Target: PD-(D/E)XK nuclease domain-containing protein from Legionella (possibly a single domain of it).

Target sequence: MKQGGSYANSSGGVLEGLVEFALTKKGFTVVRYKDWKLNPSSYGEELLLKNVPYEGLYKHASATEFVLMSKAYNLNTRIECKWQQVSGSVDEKLPYLFLNCSEKMMEPHIIILLDGGGAKPGAIEWLRDACEKFNIKEASTSKRKIDLMTHVTHNQF

Starting antibody Fv, with heavy (H:) and light (L:) chains each numbered sequentially: VH: QVQLVQSGAEVKKPGASVKVSCKVSGYSITVLNIHWVRQAPGKGLEWMGGFYSVYEGAIYAQKFQGRVTMTEDTSTDTAYMELSSLRSEDTAVYYCATSNDYSVPSTNFDPWGQGTLVTVSS VL: QSVVTQPPSVSAAPGQKVTISCSGSSSKIGQYSVSWYQQLPGTAPKLLIYDDDERPSGIPDRFSGSKSGTSATLGITGLQTGDEADYYCGTYDTRLQDLVFGGGTKLTVL

Here is the predicted structure of the unmutated complex.
Amino acid sequence: MKQGGSYANSSGGVLEGLVEFALTKKGFTVVRYKDWKLNPSSYGEELLLKNVPYEGLYKHASATEFVLMSKAYNLNTRIECKWQQVSGSVDEKLPYLFLNCSEKMMEPHIIILLDGGGAKPGAIEWLRDACEKFNIKEASTSKRKIDLMTHVTHNQF
Amino acid sequence: QVQLVQSGAEVKKPGASVKVSCKVSGYSITVLNIHWVRQAPGKGLEWMGGFYSVYEGAIYAQKFQGRVTMTEDTSTDTAYMELSSLRSEDTAVYYCATSNDYSVPSTNFDPWGQGTLVTVSS
Amino acid sequence: QSVVTQPPSVSAAPGQKVTISCSGSSSKIGQYSVSWYQQLPGTAPKLLIYDDDERPSGIPDRFSGSKSGTSATLGITGLQTGDEADYYCGTYDTRLQDLVFGGGTKLTVL
């Protein structure tokens, strides 16, 4: 059971809220995927969809925090947010995340937001290198792209 | 236990500005988002905007864009709402309220301040 | 030109159930989550329901929320005289990109 007011930070999501804030300032409509799917045409063409499902590597339902869609800017971008303040657990999940991004997410552009300060530098550098190699390989074929962002501020959107 | 205590009632003339304060106790304002909602006498609730301390920025309702400024002073844990070019239609009780998460937009306002009556009369 | 419509008043006897509706003139209610607020005379609003049907801690389970299609409903069972208040729904209007409240419903317990 969630508590209102006295629970101000309990739903946590500083990184998710940063994306929502930035895109709201740019005029995008923020809407939950579950609401959008019931009547997609009613929301316009400039959207930040929340909690968007995909089928993961183990064939289980998964979701990313967002899909950004824009007809005006020709955007179809899936956004995965990882917040880690304590080293260890996220580091070992980064290869799994990358494989989901490269093999299971269908959008032409994927952004991985990684912040909180806890990921080891070597793990971050591995992920950055993996994304760069993927992008080079895909540039002449699918033109799919995976971007890694760290130390995220709302001005980067 | 979060509490929001607002500044006292004000009487203003048309064309003036008013700045209402909202002091937060029990938590640091830096982990809260403060929204402002007004209620004209005998009328319903009207959202004016919100200040998101973590992002150091505000989102204003379209009706008030250009007339309202929302700020805060983190050293005193106090939020401010300033409304300019006042008209008689701006006579209302002005509330501050917190949202219970970092969502943008948020529809969850709890708790609320006690309200500040602003009367605009010639 | 209210974006969100509520009946101006409802009434029922102590112990009975009442529902208060909240509907959008252009289907706004079905587009985003709905919250409900109670405002007792002379006081600030108090959050009763958020995210369509969630109750904050301290709100008794005789208050309930639901949403279906373009309408949201606040249900109150076991009515008490202390429930006499104004009730407001709140939601996000995706077209205006503003938070909006319904016009309010006065509940009288007879």

All structures and outcomes below were computed from a structural model, and none was verified experimentally.

## Mutant 1

After L:S33D and L:Q97K, the binder was predicted to hold the target far more loosely than did the reference, the best design so far (here the starting Fv). L:Ser33 in CDR-L1 had grazed target Arg32, and L:Gln97 in CDR-L3 had hydrogen-bonded to the backbone of target Gly27 and Phe28. The mutant could not be placed reliably, so its contacts offered no explanation.

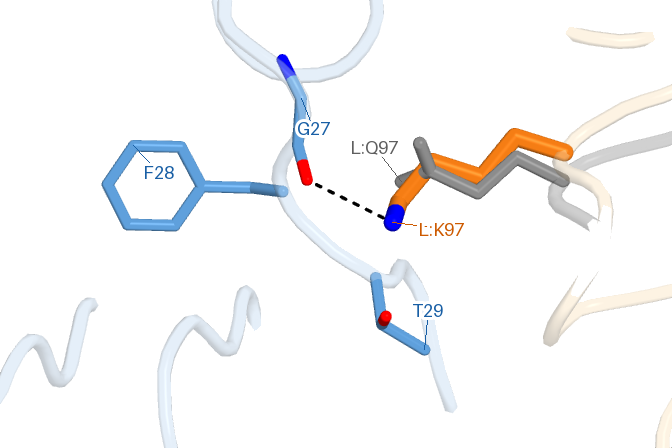
L:Q97K near target Gly27, Phe28 and Thr29, with the old side chain gray, the new one orange and target residues blue. Each close-up shows one of several predicted models, with close polar atoms joined by dashes; some don't hold up in repeat predictions, and the text doesn't count them.

## Mutant 2

Predicted binding of the H:I59Y, H:V104W, L:Y50L, L:P56N mutant was severely impaired. H:Ile59 in CDR-H2 had rested against target Phe21 and Thr24, and H:Val104 in CDR-H3 against Glu20 and Phe21. L:Tyr50 had hydrogen-bonded to the target Lys2 backbone, while L:Pro56 brushed Gln3. No dependable complex emerged. Two larger aromatics may have crowded the target helix, but no substitution was tested separately.

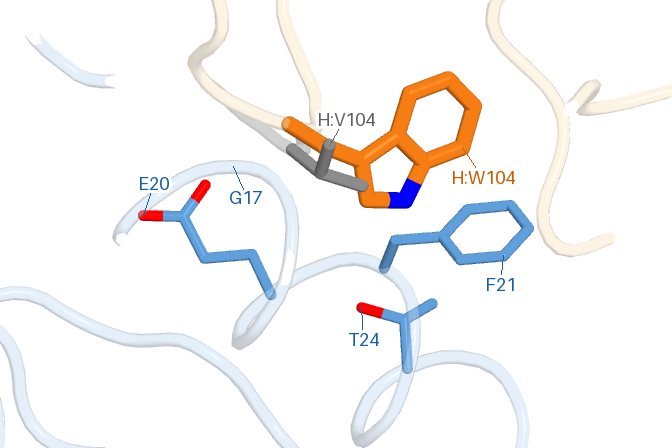
H:V104W beside target Gly17, Glu20, Phe21 and Thr24.

## Mutant 3

Together, H:N100K, H:P105T, L:Q31A and L:T94S produced tighter predicted binding than the reference. The binder shifted on the target. In CDR-L1, L:Gln31 had contacted target Tyr43, whereas L:Ala31 lay against Asp35 and made a backbone hydrogen bond to Arg32. H:Thr105 kept the proline's contact with target Val30, H:Lys100 lost the asparagine's contact with Gly4, and L:Ser94 only skimmed Thr29 and Tyr43, against which the threonine had packed.

Two unchanged residues gained hydrogen bonds, H:Ser103 to target Glu20 and L:Tyr32 to the Val30 backbone. The benefit may have come from this reseating, and could not be assigned to one substitution. This mutant became the reference.

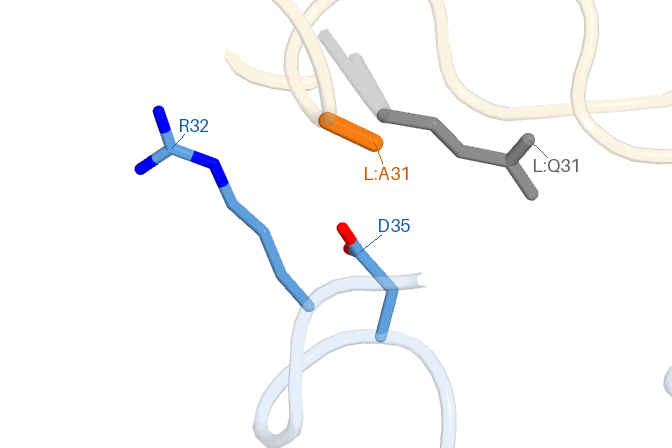
L:Q31A near target Arg32 and Asp35, with the old binder superimposed on the new pose.

## Mutant 4

Versus the reference, the mutant carrying H:S103R and L:K28Y was predicted to bind much worse. H:Ser103 in CDR-H3 had supplied a hydrogen bond to target Glu20, and L:Lys28 in CDR-L1 had only just reached Asp35 and Leu38. The mutant's placement was uncertain. Arginine could in principle pair with glutamate, but its length may have been unsuitable where a serine already spanned the gap.

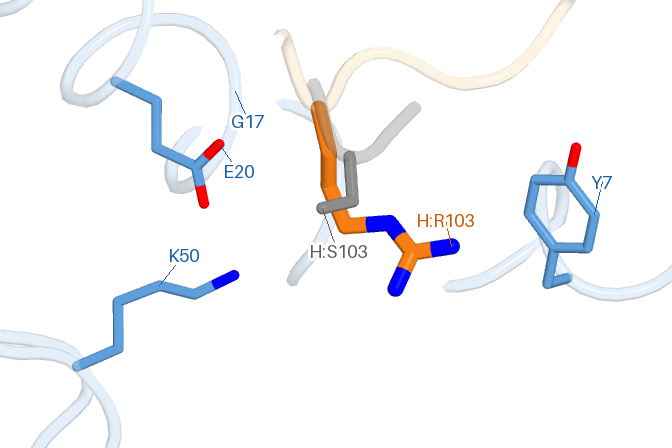
H:S103R with target Tyr7, Gly17, Glu20 and Lys50.

## Mutant 5

For H:G57E, the computed call was far worse. H:Gly57 in CDR-H2 had lightly touched target Phe21, and this substitution alone left the model without a credible complex. A carboxylate may have been unwelcome beside the aromatic ring, or the loop may have needed a backbone conformation that glycine adopts most easily.

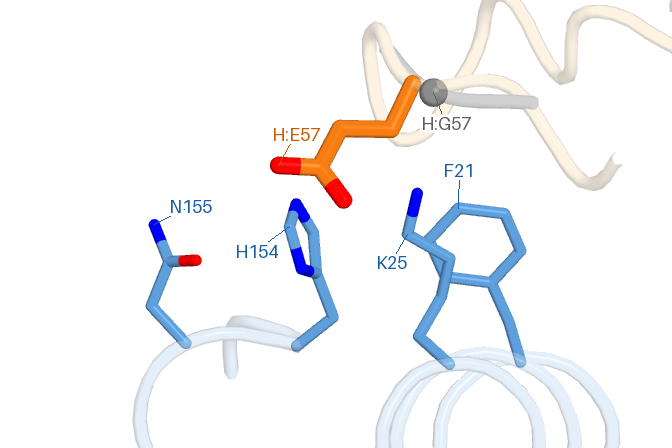
H:G57E near target Phe21, Lys25, His154 and Asn155.

## Mutant 6

With H:T30V, H:S53E, H:Y102G and L:Y92F, the binder appeared in the model to bind far less tightly. H:Thr30 and H:Ser53 had made no persistent contact, and L:Tyr92 had grazed target Val30. H:Tyr102 in CDR-H3 had covered target Gly13 and Val14, a nonpolar contact that glycine could not supply. That loss was a plausible cause, although the simultaneous changes and an unresolved binding mode left the matter open.

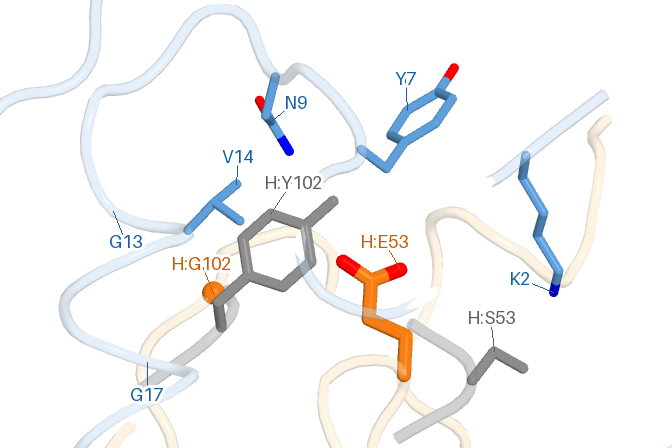
H:Y102G and H:S53E with target Lys2, Tyr7, Asn9, Gly13, Val14 and Gly17, the mutant overlaid on the earlier design's pose.

## Mutant 7

After H:Y52L and L:Y92V, the modelled hold on the target was much looser than that of the reference. H:Tyr52 in CDR-H2 had packed against target Phe21, while L:Tyr92 in CDR-L3 was marginal to the interface. No reliable placement was obtained. Replacing both rings with smaller aliphatic groups may have removed aromatic packing or support for the binder's own loops.

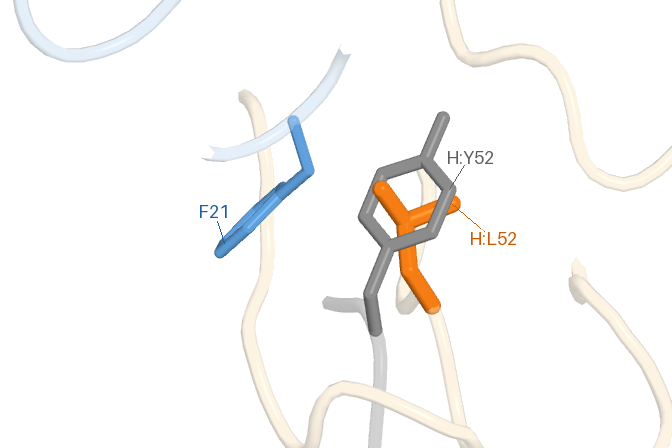
H:Y52L beside target Phe21.

## Mutant 8

Predicted binding of the H:A58S mutant was essentially unchanged. Alanine and serine at this CDR-H2 position both hydrogen-bonded to target Lys25 through their backbone, which probably explained why the added hydroxyl mattered little. The reference was retained.

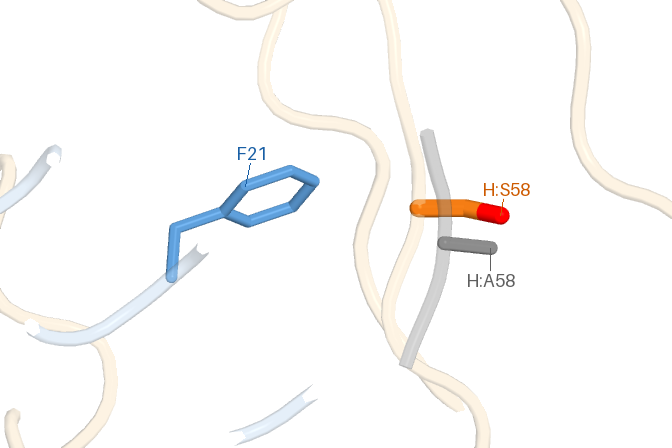
H:A58S near target Phe21.

## Mutant 9

L:Q97K on its own produced tighter computed binding than the reference. The glutamine's hydrogen bond to the target Phe28 backbone gave way to packing of the lysine against Gly27 and Phe28. The long aliphatic stem of lysine may have suited this target loop better than an amide did. The substitution was carried forward. It had also been present in mutant 1, whose result therefore probably reflected the accompanying substitution or the earlier background.

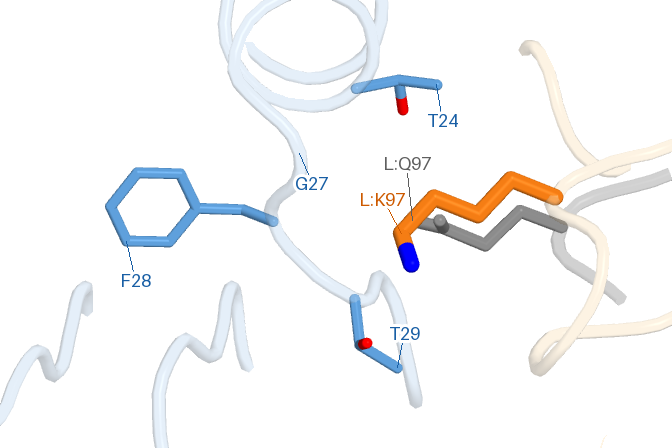
L:Q97K with target Thr24, Gly27, Phe28 and Thr29.

## Mutant 10

Versus the reference, the combination of H:Y102V and H:V104P was predicted to bind worse. H:Val102 no longer covered target Gly13 and Val14, and merely brushed Gly17. H:Pro104 lay against target Glu20 and Thr24, having lost the valine's Phe21 contact and its backbone hydrogen bond to Glu20, as expected for a residue without an amide hydrogen. The binder moved and H:Ile59 gained contact with target Lys25, which apparently did not offset the CDR-H3 losses.

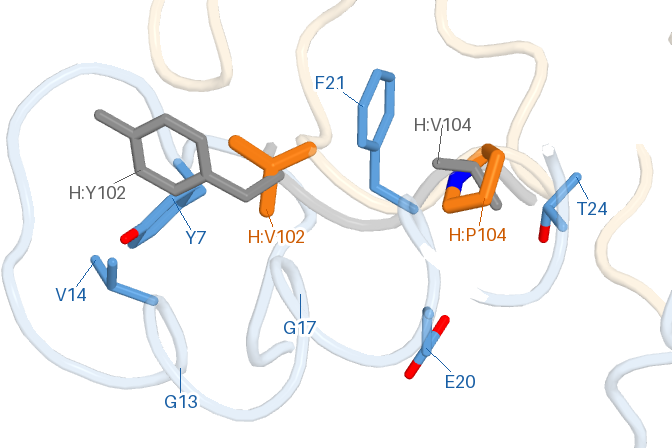
H:V104P and H:Y102V with target Tyr7, Gly13, Val14, Gly17, Glu20, Phe21 and Thr24.

## Mutant 11

For L:Y50N, the computed call was no appreciable difference. This framework tyrosine had leaned on Gln3 near the target's N-terminus, whereas the shorter asparagine made no lasting contact. That packing therefore seemed dispensable, and the reference stood.

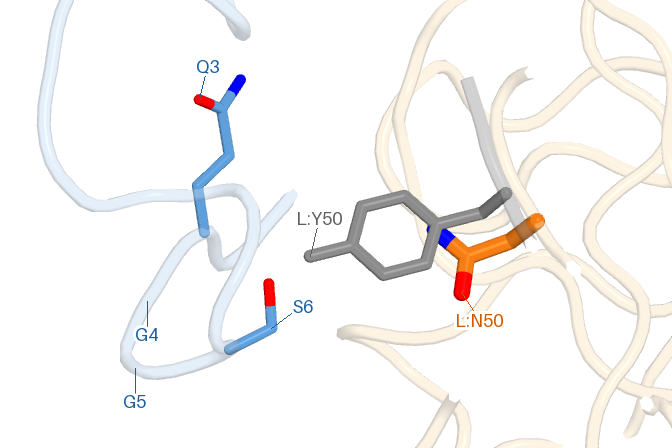
L:Y50N near target Gln3, Gly4, Gly5 and Ser6.

## Mutant 12

With H:S103R alone, the binder appeared in the model to bind less tightly. The serine's hydrogen bond to target Glu20 was lost, and the arginine only grazed Gly17 and Glu20 without forming a salt bridge. Reach and geometry seemed to matter more here than complementary charge. The penalty was smaller than in mutant 4, which had also carried L:K28Y and lacked L:Q97K.

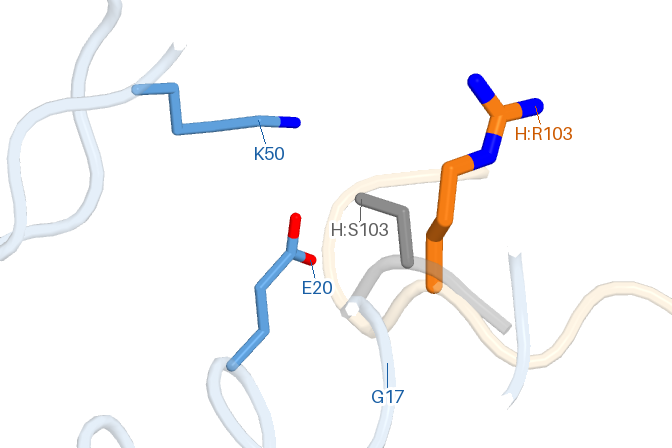
H:S103R beside target Gly17, Glu20 and Lys50.

## Mutant 13

After H:Y102L, the binder was predicted to hold the target about as tightly as the reference did. Leucine preserved the packing on target Gly13 and Val14, although hydrogen bonds from H:Tyr55 to the Val14 backbone and from the H:Val104 backbone to Glu20 disappeared. Taken with the glycine and valine mutants, both of which carried other changes, this suggested a need for hydrophobic reach rather than a ring. Tyrosine was kept.

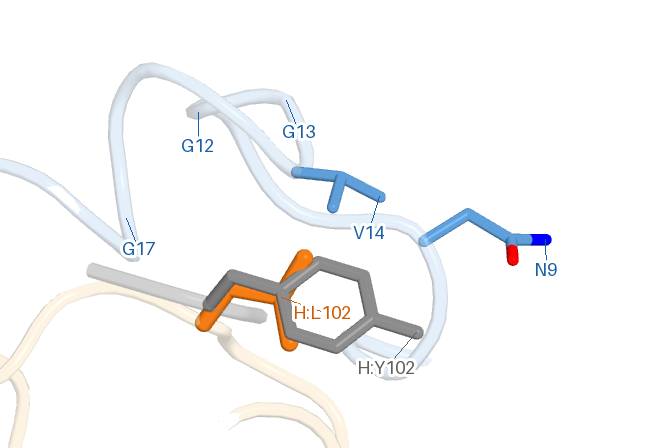
H:Y102L with target Asn9, Gly12, Gly13, Val14 and Gly17.

## Mutant 14

Predicted binding of the H:V31K, L:S33D mutant was improved. Neither valine nor lysine at H:31 in CDR-H1 made a persistent contact. L:Ser33 had also lacked one, but L:Asp33 formed a salt bridge with target Arg32. This charge pair was the likelier source of the gain, though it was not isolated. Both substitutions entered the reference.

L:Asp33 and L:Lys97, unfavorable together in mutant 1, were thus compatible here, possibly because mutant 3 had repositioned CDR-L1.

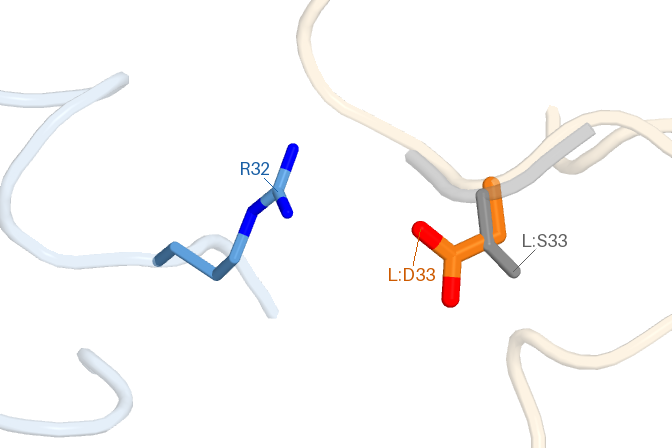
L:S33D beside target Arg32.

## Mutant 15

L:D98E produced predicted binding comparable to that of the reference. Neither acidic residue at this CDR-L3 position engaged the target steadily, so the extra methylene presumably had little to act on. The substitution was not adopted.

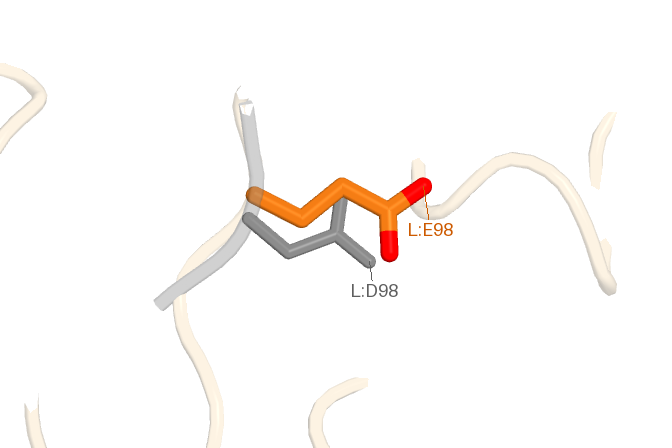
L:D98E, with no target residue close enough to be drawn.

## Final design and target preferences

The best design overall was mutant 14, which carried H:V31K, H:N100K, H:P105T, L:Q31A, L:S33D, L:T94S and L:Q97K. Its interface was modelled with confidence, and it was predicted to bind far better than the starting Fv.

Final sequence: VH: QVQLVQSGAEVKKPGASVKVSCKVSGYSITKLNIHWVRQAPGKGLEWMGGFYSVYEGAIYAQKFQGRVTMTEDTSTDTAYMELSSLRSEDTAVYYCATSKDYSVTSTNFDPWGQGTLVTVSS VL: QSVVTQPPSVSAAPGQKVTISCSGSSSKIGAYDVSWYQQLPGTAPKLLIYDDDERPSGIPDRFSGSKSGTSATLGITGLQTGDEADYYCGTYDSRLKDLVFGGGTKLTVL

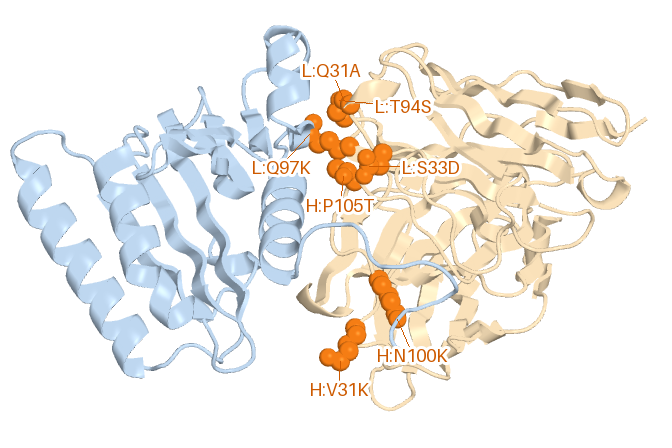
The whole final complex, with the target pale blue, the binder pale orange and side chains differing from the start as orange spheres.

On the target helix around Phe21, the predictions favored retaining the nonpolar cover of H:Tyr52, H:Tyr55, H:Ile59 and H:Val104, with tyrosine or leucine at H:102 reaching Gly13 and Val14. Target Glu20 was best served by the short hydroxyl side chain of H:Ser103 and the H:Val104 backbone. Target Lys25 was met by the H:58 backbone, with either alanine or serine.

Along the target strand and preceding loop, the predictions favored an acidic L:33 opposite Arg32 and lysine at L:97 against Gly27 and Phe28. A small L:Ala31, together with L:Tyr32 and H:Thr105, completed the contacts from Val30 to Arg32, although their individual contributions were not separated. L:Lys67 remained near the like charge of target Arg32, and the substitutions at L:50 and L:98 made little difference.

The predictions argued most directly against glutamate at H:57 and arginine at H:103. Less certainly, because these changes came only in combinations, they disfavored glycine or valine at H:102, tryptophan or proline at H:104, tyrosine at H:59 or L:28, and replacement of H:Tyr52 or L:Tyr92.